# Residue replacements in a minibinder against a Snodgrassella pyrophosphokinase

The target is 2-amino-4-hydroxy-6-hydroxymethyldihydropteridine pyrophosphokinase from Snodgrassella.

Target sequence: MNTMTAVIALGANLNNPRQQVEAAMAALNQLTGVRVKAISPLYKTKPVGLTEQPDFVNAVVLVHTTLSALELLRALLKLEEQLGRVRDVPNGPRVIDLDLIDYHHQIFNDTDLVLPHPRAHERAFVMTPLAAIAPYYVIGTHGSASTLAAKLLKAQPDAVTIIADGQD

Starting minibinder sequence: GAAERLRAHQKQFQHLREAAELLFKSDDDDEVPVFLEAVQMYYRALMREPNPDPALAAQFRRLIRATEREVARAERRAAQ

Structure prediction before any mutation:
């Protein structure tokens, strides 16, 4: 079988972050060799230690892909540039982050590619959305998304907040 | 050491068992073959140990067979 499942995390806190995340999901589904299979709810995450920065909007998608892990990573990096560049500010902050979290449960530990993402299991803004659409998804040796999200939310109950339709 | 590696394999199996219970109750039929590949990978990791624990190996094989049955069920649903 040449179709692989990958987990991609999305995050934005600038320039209408809900719209940025939604536009990125649509753009992912238009990539050659990539089909979005499941979309998590959107979540709001407060910036740690900062009082004036906007909240983040985070989500996770499952995709099916015919791309290799490295090809998919490169496509994500290219898409970040196309969607999230601030044209008037050289080296300005991105408006969208696209992170490859896992690729078909395969283990990569190369200079250009480390999967599963080495910190994803510690991040409620990844594990909570993933658990909403794929609670069974095992991240390396760390456990299922369901178990990891529960652990992270027990430690910090307000780490993420689901965004309902029609809410800011 | 060997005892620590055995405990790590046992813990991984428990993660996979929990995941299977959630997956097999879901409607995500497309992900069952993906899960089978993951279970097989971790089984091969166990079997690369010098003296793989026979009881744990048997548990992995039972999970593989159960997952194969779920793949077959998913394929039958897709054909209808």
């Amino acid at each position: 079988m040449n179709t692989m499942t990958a987990v991609i995390a999305l995050g934005a806190n600038l320039n209408n972050p809900r719209q940025q995340v939604e536009a990125a999901m649509a753009a992912l589904n238009q990539l050659t060799g990539v089909r979005v299979k499941a979309i998590s709810p959107l979540y709001k995450t407060k910036p740690v230690g900062l009082t004036e920065q906007p909240d983040f909007v985070n989500a996770v998608v499952l995709v099916h892909t015919t791309l290799s892990a490295l090809e998919l990573l490169r496509a994500l990096l290219k898409l970040e540039e196309q969607l999230g560049r601030v044209r008037d500010v050289p080296n300005g902050p991105r408006v969208i982050d696209l992170d490859l979290i896992d690729y078909h449960h395969q283990i990569f530990n190369d200079t250009d590619l480390v999967l599963p993402h080495p910190r994803a299991h510690e991040r409620a803004f990844v594990m909570t959305p993933l658990a909403a659409i794929a609670p069974y998804y095992v991240i390396g040796t760390h456990g299922s998304a369901s178990t990891l999200a529960a652990k992270l939310l027990k430690a910090q109950p307000d780490a993420v907040t689901i965004i309902a339709d029609g809410q800011d | 050491g060997a005892a620590e590696r055995l405990r790590a394999h046992q813990k991984q199996f428990q993660h996979l068992r929990e995941a299977a219970e959630l997956l097999f109750k879901s409607d995500d039929d497309d992900e069952v073959p993906v899960f089978l590949e993951a279970v097989q990978m971790y089984y091969r990791a166990l079997m690369r140990e010098p003296n793989p624990d026979p009881a744990l190996a048997a548990q992995f094989r039972r999970l593989i067979r159960a997952t194969e049955r779920e793949v077959a069920r998913a394929e039958r649903r897709a054909a209808q």

Every structure and every effect on binding described here is computed rather than measured.

1. The V34F variant should bind the target less tightly than the starting design, which remains the current lead. On binder helix 2, Val34 rests against target Thr5 and His104, whereas Phe34 only grazes target Thr5 and His64. The binder shifts, gaining contacts with target Thr141 and Val138 but losing others, including its Gln12 hydrogen bond. The ring is probably too bulky to fit where valine sits.

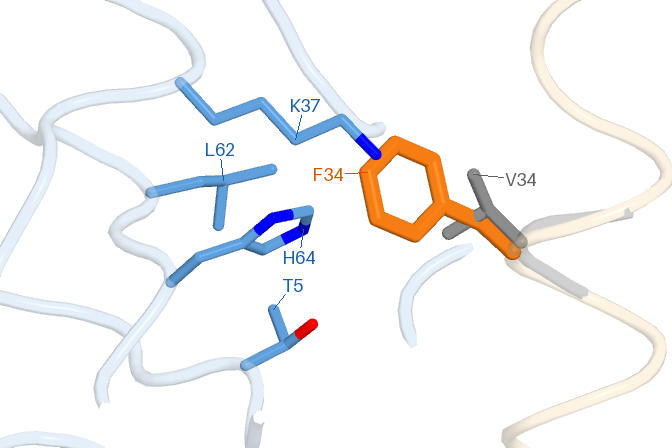
V34F near target Thr5, Lys37, Leu62 and His64, with the old binder laid onto the new pose, the old side chain gray, the new one orange and target residues blue. Each close-up shows one of several predicted models, with close polar atoms joined by dashes; the text follows the consensus of the predictions, so the two can differ.

2. As for A38K, the binder is predicted to end up binding far worse. Ala38, on binder helix 2, lies against target His105, and with lysine there no reliable binding arrangement emerges. One plausible reason is that this spot is too sheltered from water to suit a charge.

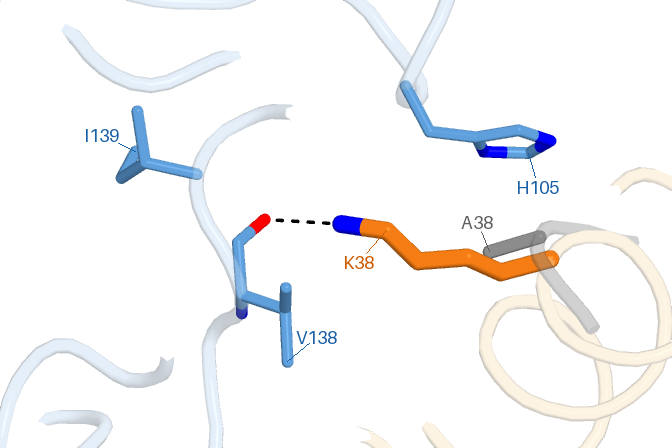
A38K beside target His105, Val138 and Ile139.

3. Q12D is expected to leave the design a much weaker binder. Gln12, on binder helix 1, hydrogen bonds to the backbone of target Gly140 and touches target Thr141, while the variant cannot be placed with confidence. Aspartate is shorter and lacks glutamine's amide hydrogen bond donor, so it may be unable to keep that link.

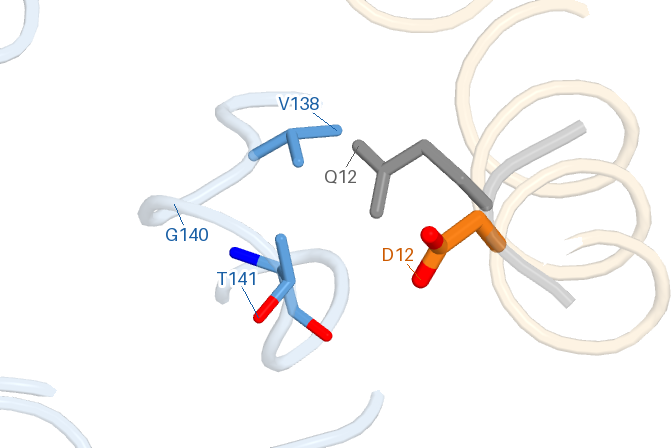
Q12D with target Val138, Gly140 and Thr141.

4. Against the current lead, E31W likely loses on predicted binding, and by a wide margin. Glu31, on binder helix 2, hydrogen bonds to target Thr5 and His64 and lies against target Tyr136. The variant yields no trustworthy complex, which suggests that a broad, rigid ring fits poorly in the space glutamate occupies.

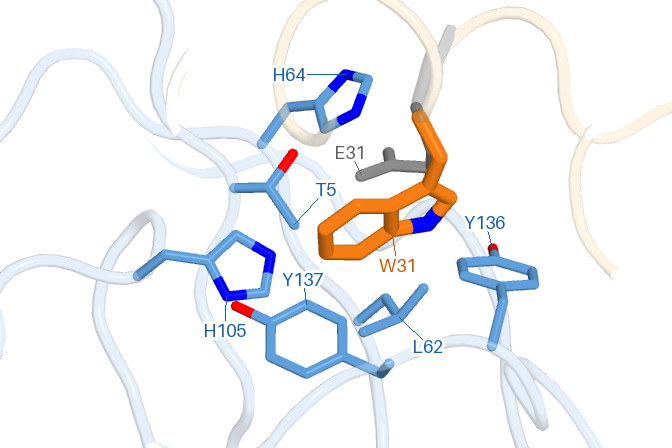
E31W laid onto the earlier design's pose, among target Thr5, Leu62, His64, His105, Tyr136 and Tyr137.

5. In the modelled complex, H15L is a strongly affinity-reducing replacement. His15, on binder helix 1, sits against the target loop at His142 and Gly143, and with leucine the binder's position becomes uncertain. A flat, polar ring may match this loop better than a branched hydrocarbon does.

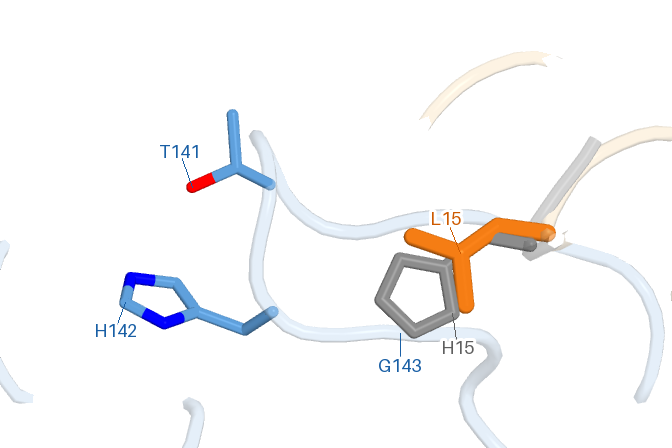
H15L next to target Thr141, His142 and Gly143.

6. With A38L in place, the target is predicted to be engaged better, and this variant becomes the current lead. Binder Leu38 keeps alanine's contact with target His105 and also reaches target Val138. Elsewhere, binder His15 gains a hydrogen bond to the backbone of target Thr141, while binder Val34 loses touch with target Thr5 and binder Tyr42 loses its hydrogen bond to the backbone of target Gly140. Read alongside A38K, this suggests that there is room for a larger side chain if it is nonpolar.

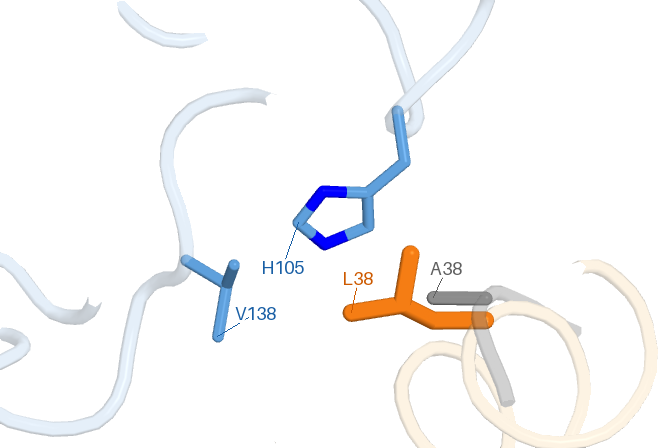
A38L with target His105 and Val138.

7. The E31S variant should bind the target far less tightly than the current lead, which now carries A38L. Binder Glu31 spans the gap to target Thr5, His64 and Tyr136, but the serine variant has no dependable placement. Serine can form hydrogen bonds, yet it is probably too short to reach these partners.

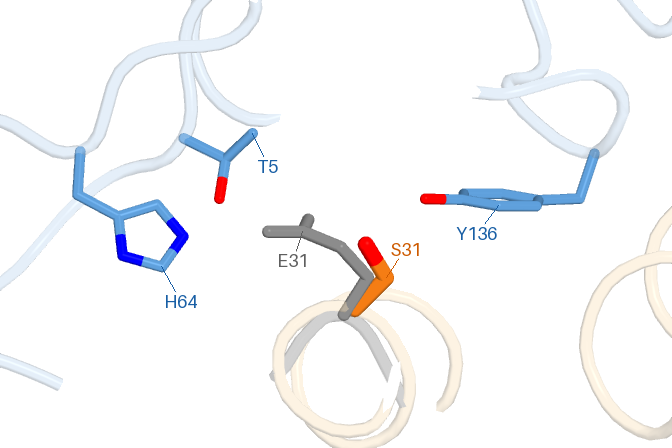
E31S superimposed on the earlier design's pose, with target Thr5, His64 and Tyr136.

8. As for E31M, the binder is predicted to end up binding about as well as before, so the current lead keeps Glu31. Methionine gives up the hydrogen bonds to target Thr5 and His64, but stays against target Thr5 and Tyr136 and adds Tyr137. The extra packing may offset the lost polar links. Taken with the tryptophan and serine variants, this points to length and flexibility as what the position needs.

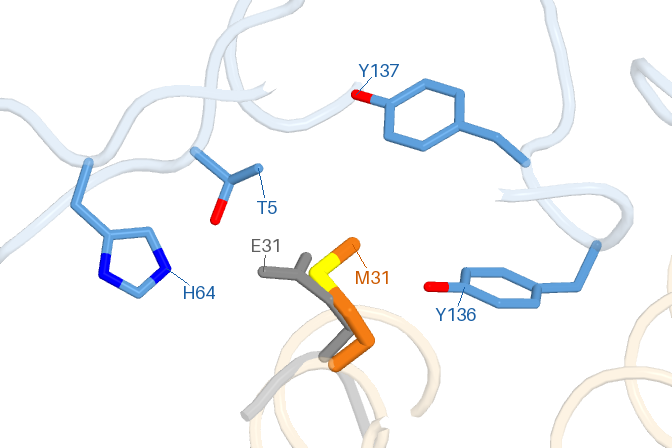
E31M among target Thr5, His64, Tyr136 and Tyr137.

9. L22N leaves the design a much weaker binder in the prediction. Leu22, on binder helix 1, nestles against the rings of target Pro135 and Tyr136, and the asparagine variant finds no convincing fit. A polar amide is presumably a poor substitute on this largely nonpolar surface.

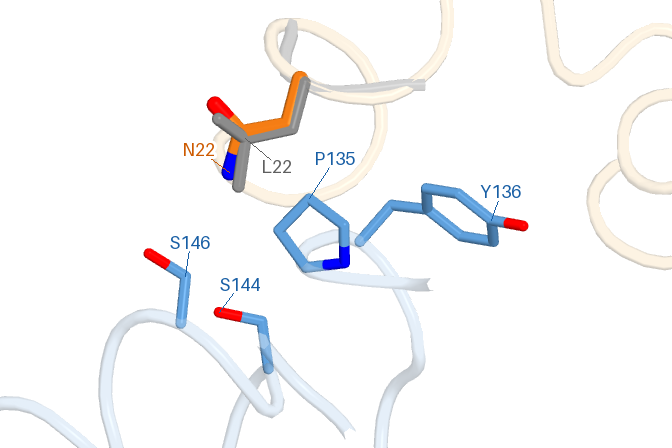
L22N laid onto the earlier design's pose, near target Pro135, Tyr136, Ser144 and Ser146.

10. Against the current lead, R17K likely loses heavily on computed binding. Neither arginine nor lysine at this position on binder helix 1 makes a lasting contact with the target. Even so, binder Gln12 loses both its hydrogen bond to target Gly140 and its contact with target Thr141. That loss may contribute, but the contacts do not explain how so mild a replacement causes it.

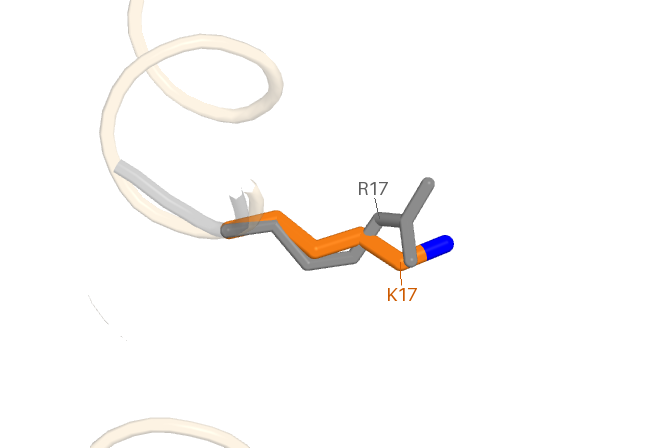
R17K, with no target residue close enough to be drawn.

11. For the binder in complex with the target, V34M is predicted to reduce affinity sharply. In the current lead, binder Val34 leans on target His104, whereas methionine leaves the binding arrangement unresolved. Since phenylalanine also fares worse here, the position seems to favor a compact side chain over a larger hydrophobic one.

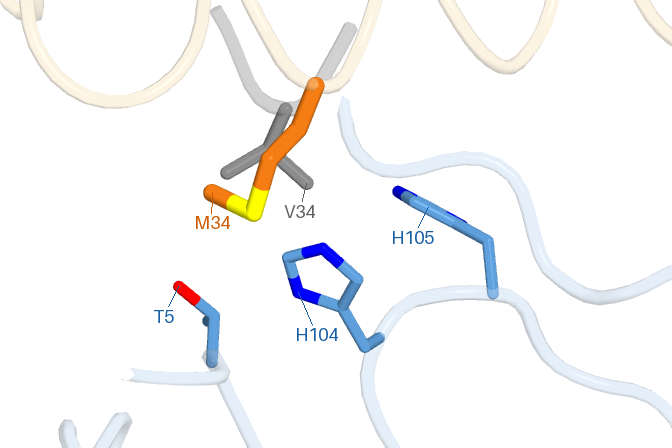
V34M beside target Thr5, His104 and His105.

12. With D30Q in place, the target is expected to be engaged far worse than by the current lead. Asp30, on binder helix 2, forms a salt bridge with target Lys37 and touches target His64; neutral glutamine keeps only the His64 contact. Binder Glu18 and Tyr42 gain hydrogen bonds to target Thr147 and the Gly140 backbone, respectively, while binder His15 loses its bond to target Thr141. The new bonds apparently do not make up for the losses, of which the charge pair may matter most.

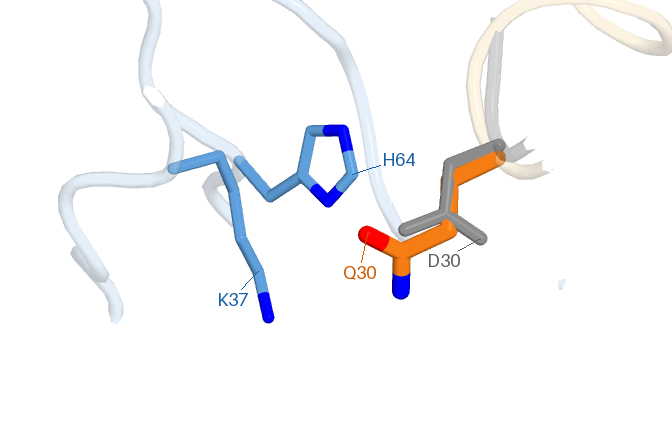
D30Q with target Lys37 and His64.

13. The L23Q variant is predicted to bind much less tightly than the current lead. Leu23, on binder helix 1, lies against target Tyr136, and with glutamine no credible complex is found. As at neighboring binder position 22, the tyrosine ring appears to prefer a hydrophobic partner.

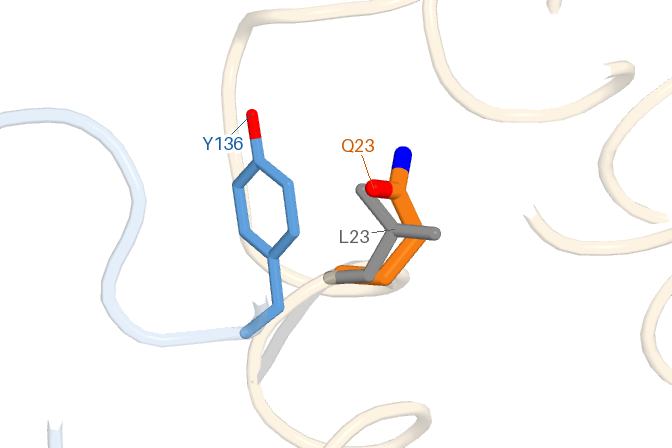
L23Q superimposed on the earlier design's pose, next to target Tyr136.

14. As for L22K, the binder ends up with far worse computed binding. Binder Leu22 covers target Pro135 and Tyr136, while the lysine variant cannot be positioned reliably. Lysine has a long hydrocarbon stem, but its charged tip probably suits this patch no better than asparagine's amide does.

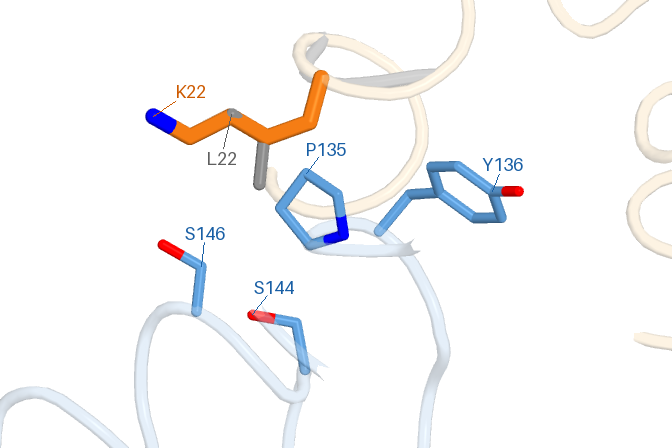
L22K laid onto the earlier design's pose, with target Pro135, Tyr136, Ser144 and Ser146.

15. D30H is expected to leave the design a far weaker binder. The variant's placement is too uncertain for its contacts to be read, but histidine cannot supply the negative charge that binder Asp30 presents to target Lys37. Together with D30Q, this supports the inference that the salt bridge matters.

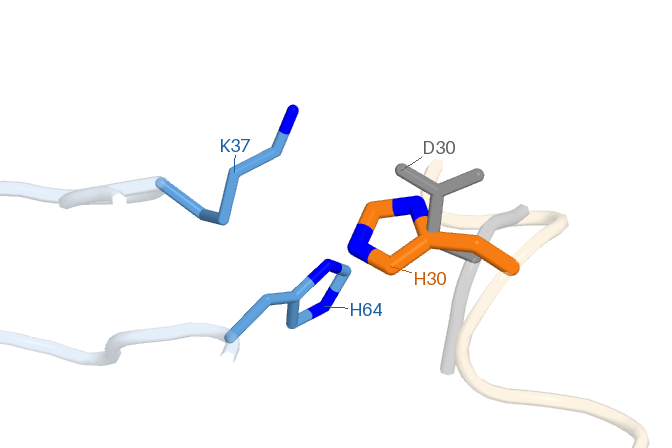
D30H near target Lys37 and His64.

16. Against the current lead, M41K likely wins on predicted binding, and the replacement is kept. By this stage Met41, on binder helix 2, only brushes target His105, whereas Lys41 hydrogen bonds to that residue's backbone. Lysine is similarly flexible but ends in a hydrogen bond donor, which probably turns a marginal contact into a specific one.

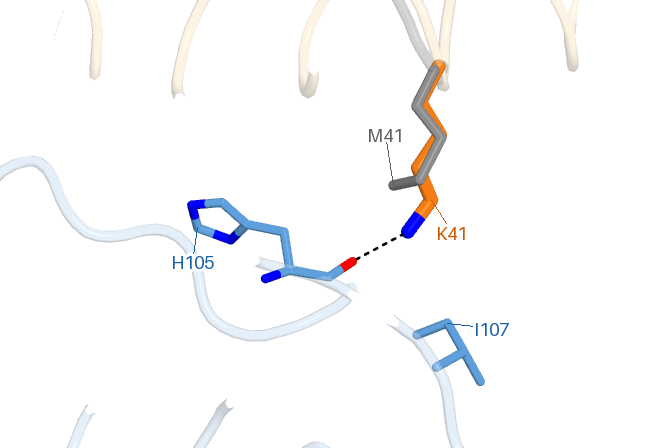
M41K beside target His105 and Ile107.

The best design overall carries A38L and M41K. It is predicted to bind far better than the starting design, and its interface is modelled with confidence.

Final sequence: GAAERLRAHQKQFQHLREAAELLFKSDDDDEVPVFLELVQKYYRALMREPNPDPALAAQFRRLIRATEREVARAERRAAQ

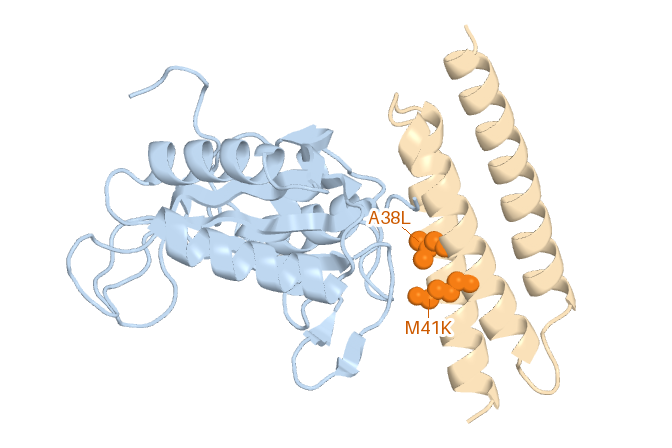
The whole final complex, with the target pale blue, the binder pale orange and the side chains changed by A38L and M41K as orange spheres.

For this target, the predictions favor hydrophobic cover for its Pro135 and Tyr136, supplied by binder Ala19, Leu22 and Leu23, with binder Asp28 adding a hydrogen bond to the tyrosine. Along the target loop from Gly140 to Gly143, they favor keeping binder Gln12 and His15, polar side chains that can hydrogen bond to the backbone.

On binder helix 2, they favor a negative charge at position 30 opposite target Lys37, and a long, flexible glutamate or methionine at 31 against target Thr5 and Tyr136. Target His104 is met by the binder's compact Val34 and a hydrogen bond from its Glu37. The predicted gains both lie around target His105: a nonpolar leucine at binder position 38 that also reaches target Val138, and a lysine at 41 that bonds to the target backbone.

The binder replacements to avoid, by the same predictions, are polar or charged residues in place of Leu22 and Leu23, loss of the charge at 30, very small or very bulky side chains at 31, larger ones at 34 and lysine at 38. Aspartate at 12 and leucine at 15 are also disfavored, as is lysine at 17, even though that position makes no lasting contact with the target.